Designing a minibinder against bacterial TsaE

A partly greasy surface bordered by charges poses a chemical problem: a binder must cover the nonpolar groups while leaving the charged ones with water or a partner. This site, made of helix, strands and loops, belongs to TsaE, a bacterial tRNA threonylcarbamoyladenosine biosynthesis protein.

Target sequence: MEIISKSSEQTQKIAEILGRTILESEILGSSPRMPKASCVAKKNSALVLALEGDLGGGKTTFIQGLAKGLGVRETLTSPTFVIMKSYYIPHPSLPLLEKERGLVAFYHLDCYRLKDENDLEALGIKEILADSKNIVAIEWAERVRKILFEDAVKIKFEVIDENTRDVKICNYSNCSN

Starting 64-residue minibinder: MKKIFILNFILIMMKVKSLEEAKKRLKYLKKQPVKNEDEKEAKEQGIVLLERVIEIREFLEENQ

Backbone model:
Amino acid sequence: MEIISKSSEQTQKIAEILGRTILESEILGSSPRMPKASCVAKKNSALVLALEGDLGGGKTTFIQGLAKGLGVRETLTSPTFVIMKSYYIPHPSLPLLEKERGLVAFYHLDCYRLKDENDLEALGIKEILADSKNIVAIEWAERVRKILFEDAVKIKFEVIDENTRDVKICNYSNCSN
Amino acid sequence: MKKIFILNFILIMMKVKSLEEAKKRLKYLKKQPVKNEDEKEAKEQGIVLLERVIEIREFLEENQ
């Protein structure tokens, strides 16, 4: 899918709808019978959103909208120096009991300063990616492509002009270029 | 499983290129009978996905 965004508010709103859609998949409590997408999906791993493309293209703006749609209440900023921040998402249909707090963990990574995926080893990235309860949003994901599975959601950002951004959302099976 | 649901959402968004097409597909899907619980779940999930596609398409057209 290609979106021509005319403002940061448009970028955030599209990402908010995506975040709400992800949250709805947890509320529905069922695995869809989806024959076309199932052949590439790793069903026991995290949902990864791999954000790539231009500086100032709207990656952080998109992740702020995504977090809002997921129900994250904290102000989100890029973890450029610490590389990774984590957030817990309360499930609106579950009681606030400790044993029922098996809620979604949302990880925000910023790989801008990284050379490659080896810089992530000390953060336990492999365990994070292997947990199907996690949602992982990665800024500058082109720096760490070797840790990404083919079922990662690729989101490409391009600056068109002062207020206009091109946002392309796809999976690797449909936008392998 | 949220990955499969989201991958199918993206697939639908890539195939359905207009608000009018999304609305036609939703109307058609709502009219389809279901024979068992599996078909009911698939229909309900398809409705949710098409409604999110419509919401995106409406937002983009109203703010362009």

Structures and outcomes alike are computed, not measured, with each effect judged by comparing how predicted interfaces rate. The binder meets the target through its helices 1 and 3, and residues are the binder's unless marked as the target's. Each variant is made from, and compared with, the working design, the best so far.

1. Problem: What does L7->M/D38->E do to the starting design? Solution: Predicted binding is about the same, so the starting design stays. In helix 1, M7 only grazes target D151 and N171, as leucine does. In helix 3, E38 still meets target R33 but loses the salt bridge, which suggests that this pairing is dispensable.

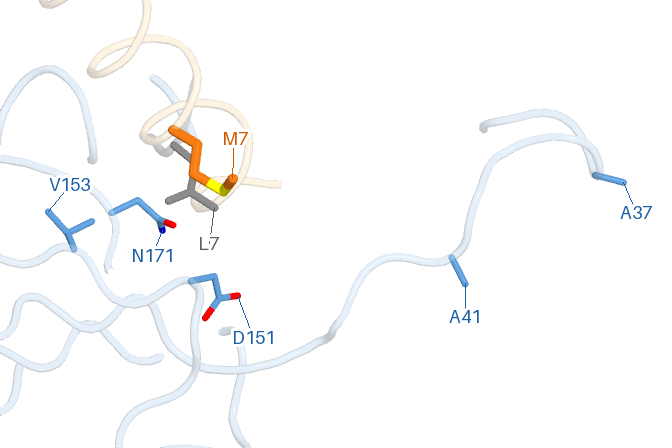
L7->M near target D151 and N171, with the old side chain gray, the new one orange and target residues blue. Only one of the repeated predictions is pictured each time, with dashes for its possible hydrogen bonds; the discussion ignores those that don't recur across predictions.

2. Problem: How does I4->E/F59->Y fare? Solution: It is expected to enhance affinity and becomes the working design. Position 4 gives up its contact with target M34, while Y59 in helix 3 keeps target Q10 and K13 and adds target I14. Either the extra packing or a water-friendly glutamate at position 4 could be responsible.

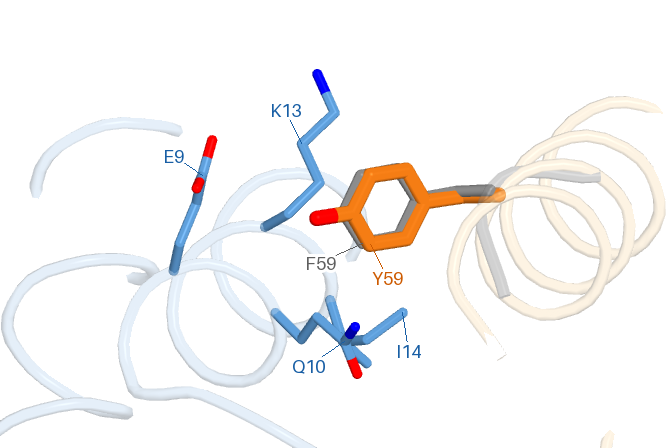
F59->Y beside target Q10, K13 and I14.

3. Problem: What follows from K3->F/I10->V/M14->E, all in helix 1? Solution: The variant is predicted to bind more weakly. The binder shifts, and F3 trades lysine's hydrogen bonds and salt bridge to target D151 for packing along target D151 to V153. The smaller V10 loses target V153 and C170, and position 14 moves from target C170 and N174 to target M1. Thinner nonpolar packing may contribute.

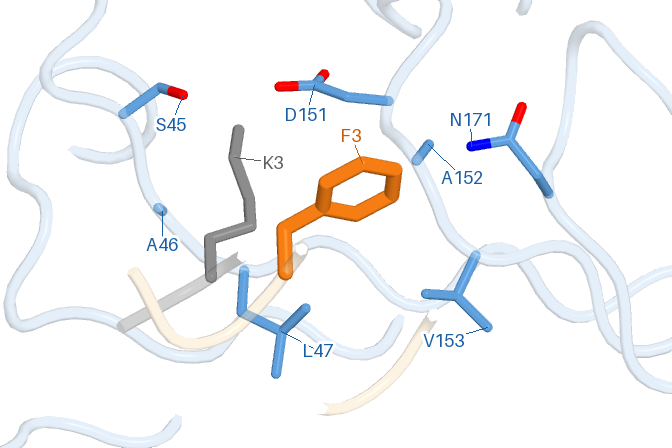
K3->F among target S45, L47, D151 and V153.

4. Problem: What is the effect of M1->G/K3->F? Solution: The modelled interaction gets much weaker. Glycine gives up the terminal methionine's packing against target I22, E26, L47 and I135, while F3 again forfeits lysine's polar bonds. Losing both holds together may be the cost.

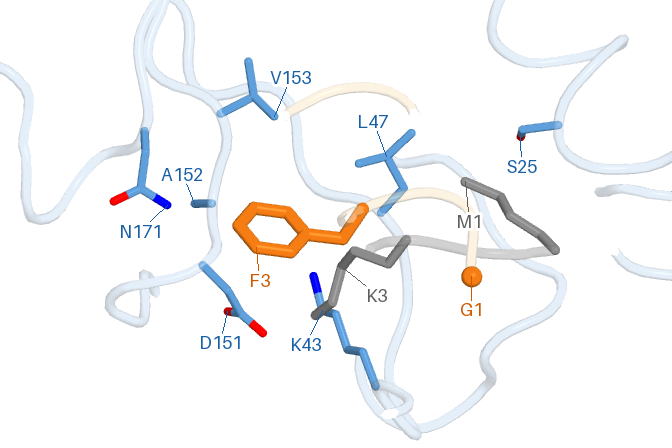
M1->G/K3->F near target L47, D151 and N171.

5. Problem: How does binding respond to F5->W/E41->Q/L49->Y? Solution: These changes are expected to reduce affinity. W5 keeps target S25 and L28 and adds target G29, Y49 gains a hydrogen bond to target S25, and position 41 still has no lasting contact. However, I6 loses target T21, so the bulkier rings may disturb neighbouring packing.

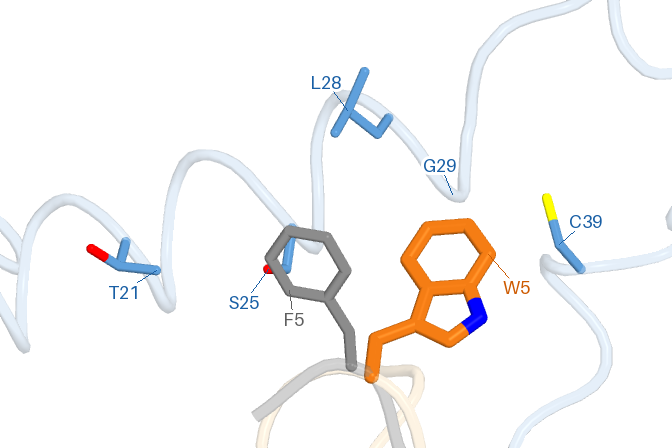
F5->W beside target S25, L28 and G29.

6. Problem: What happens with K3->F/I56->L? Solution: The pair is predicted to impair binding severely. Lysine's polar bonds disappear, and position 56 in helix 3 exchanges target M1 for target I14. The binder shifts, with I6 losing target L47 and I10 losing target V153. Leucine's different branching may fit poorly, though its effect is not isolated.

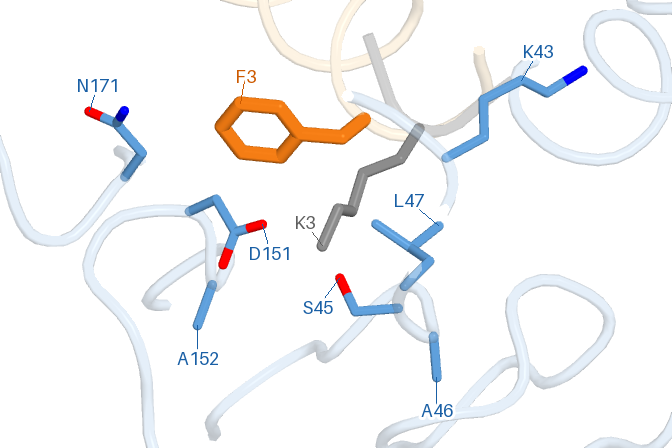
K3->F near target S45, D151 and N171.

7. Problem: Where does K2->M/I6->L lead? Solution: Predicted affinity falls sharply. M2 packs against target I22, E26 and I135, whereas lysine only skims the surface. L6 gains target L18 and V153 but loses target T21, and I10 parts from target C170. The new contacts may come at the price of how helix 1 sits.

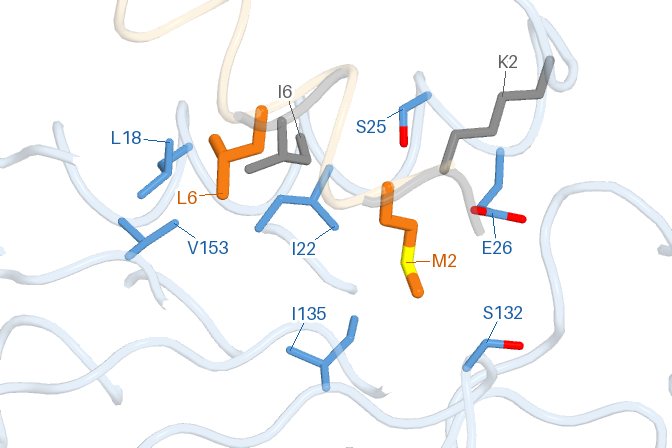
K2->M/I6->L among target L18, I22, E26 and I135.

8. Problem: What does E41->T/I56->M do? Solution: It is predicted to be very harmful. T41 just brushes target S31, while M56 keeps target I17 and swaps target M1 for target I14. Flexible methionine may fill this nonpolar patch less well than isoleucine, but the contacts hardly explain so large an effect.

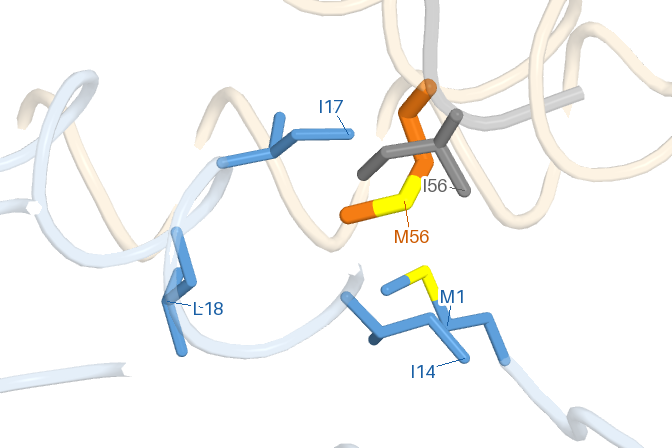
I56->M beside target M1, I14 and I17.

9. Problem: How does K2->Y/F5->Q compare? Solution: This variant is predicted to bind far more weakly. Y2 gains packing against target I22, S25, E26 and L47, but Q5 loses phenylalanine's contact with target L28. A polar amide is probably a poor substitute for a ring beside that leucine.

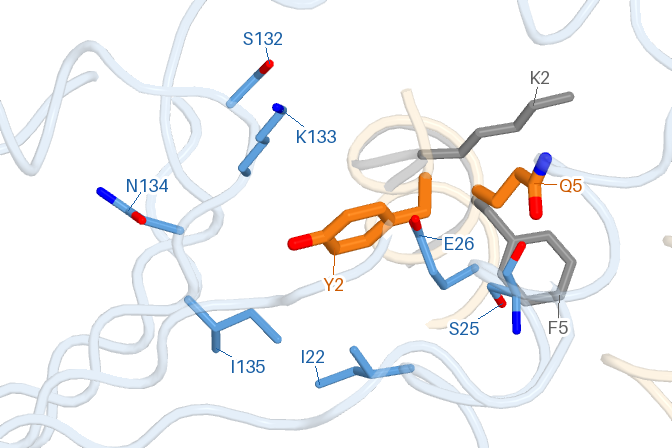
K2->Y/F5->Q near target I22, S25 and E26.

10. Problem: What comes of K3->F/E4->G/I10->V? Solution: The modelled interaction weakens greatly. Position 3 loses all its lasting contacts, position 4 still has none, and V10 loses target I169. Glycine may loosen the start of helix 1, while valine offers less nonpolar surface.

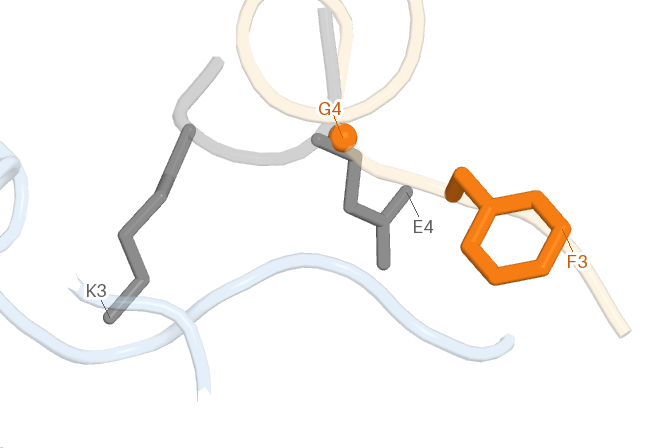
K3->F/E4->G with the old binder laid onto the new pose and no target residue near enough to draw.

11. Problem: What about K3->F/M13->Y? Solution: The pair is predicted to improve binding and is carried forward. F3 exchanges lysine's polar bonds for packing against target D151, V153 and N171, while Y13, like methionine, rests on target M1. The binder shifts, bringing F5 onto target T21 and moving I6 from target L47 to target L18. Since F3 also appears in losing variants, Y13 or the combination may be what matters, though the contacts do not show why.

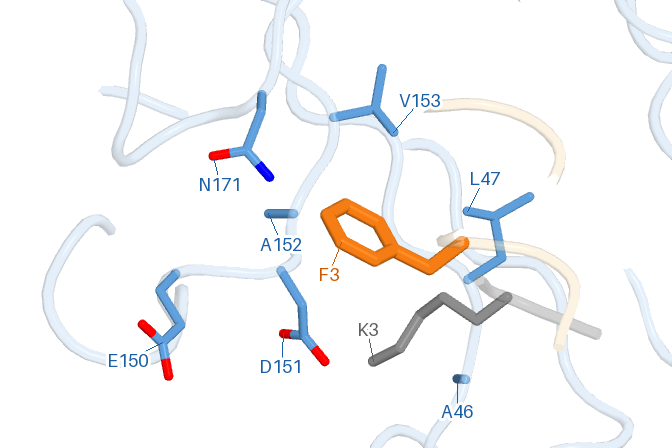
K3->F beside target D151, V153 and N171.

12. Problem: What results from E41->P/I56->K? Solution: It is expected to reduce affinity drastically. The binder cannot be placed reliably, so its contacts are unknown. Proline may disrupt helix 3, and lysine would bring a charge to where I56 meets the nonpolar target residues I14 and I17.

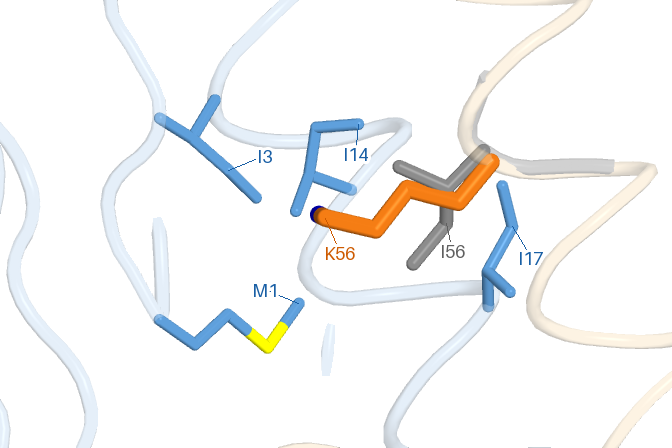
I56->K near target I14 and I17, with the variant laid onto the earlier design's pose.

13. Problem: How does F3->K/I6->M turn out? Solution: Predicted binding is much weaker. K3 regains its salt bridge to target D151 and hydrogen bond to target S45 but gives up target V153 and N171, while M6 loses target T21. The restored polar bonds apparently cannot offset the altered packing.

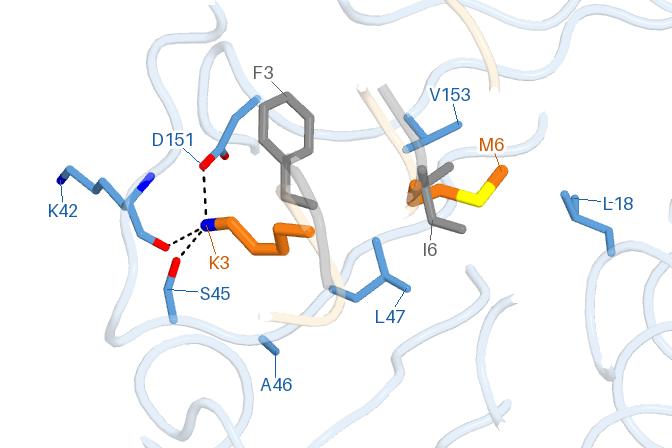
F3->K/I6->M among target L18, S45, D151 and V153.

14. Problem: What do the helix 3 changes E44->I/V48->N bring? Solution: Together they are predicted to impair binding greatly. I44 sits against target L28 more closely than glutamate does, but N48 nearly loses valine's contacts with target E24 and L28. F3, F5 and I6 each lose a contact too, suggesting that the disturbance spreads to helix 1.

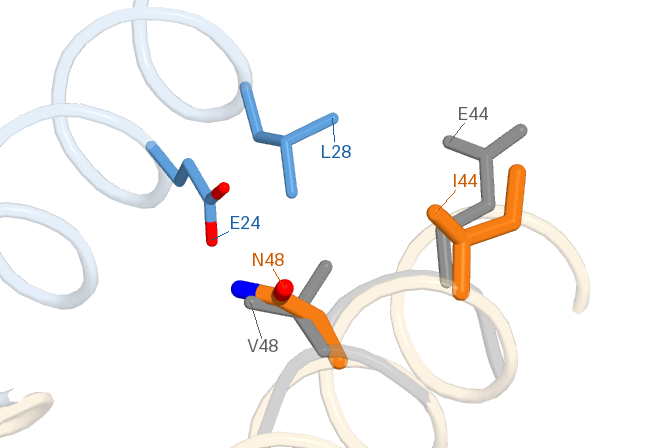
E44->I/V48->N beside target E24 and L28.

15. Problem: How does M1->G/E41->F/E44->R fare? Solution: The variant is predicted to bind more tightly and becomes the working design. Both glutamates only graze the target, whereas F41 lies along the target loop from G29 to P32 and R44 packs against target L28. Ring and long side chain plausibly add useful packing, though neither is tested alone. Unlike in variant 4, the methionine being removed makes hardly any contact, so glycine may cost little.

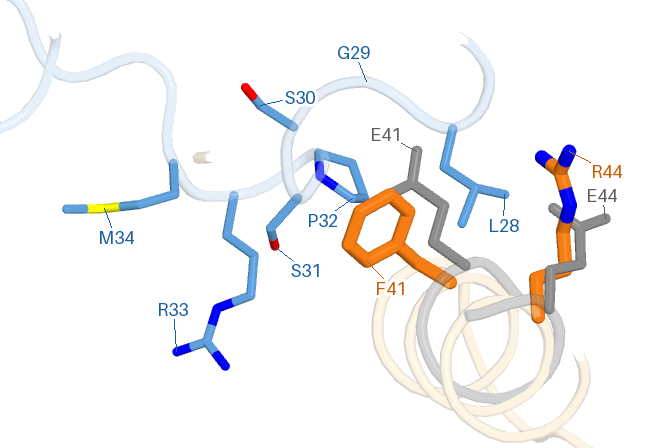
E41->F/E44->R along target L28, G29, S30, S31 and P32.

The best design is variant 15, which differs from the start by M1->G/K3->F/I4->E/M13->Y/E41->F/E44->R/F59->Y. It is predicted to bind far more tightly than the starting design, and its interface is modelled with confidence.

Final sequence: GKFEFILNFILIYMKVKSLEEAKKRLKYLKKQPVKNEDEKFAKRQGIVLLERVIEIREYLEENQ

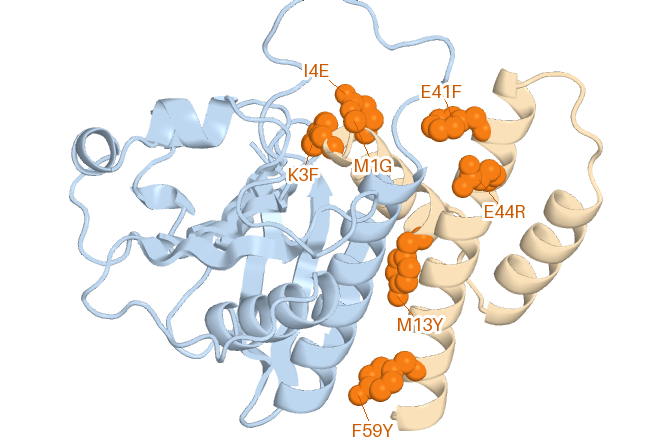
The final complex, with the target pale blue, the binder pale orange and side chains that differ from the start as orange spheres.

What does this target want from a binder? The predictions favor a nonpolar core: F5, I6, F9 and I10 in helix 1 against target L18, T21, I22, L28 and I169, with V48, I56 and L60 in helix 3 covering target L28, I17 and I14. Shape seems to matter, since every variant replacing isoleucine at 6, 10 or 56 fares worse, even with another nonpolar residue. Around this core, K2, R52 and E55 pair with the oppositely charged target residues E26, E24 and R20.

At the edges, the predictions favor aromatic side chains at 13, 41 and 59, arginine at 44, and phenylalanine at 3 only in suitable company. They disfavor variants with polar residues at 5, 48 or 56, replacements for K2, added bulk at 5 and 49, or glycine or proline inside a helix. Because the changes always come in groups, each of these preferences remains an inference.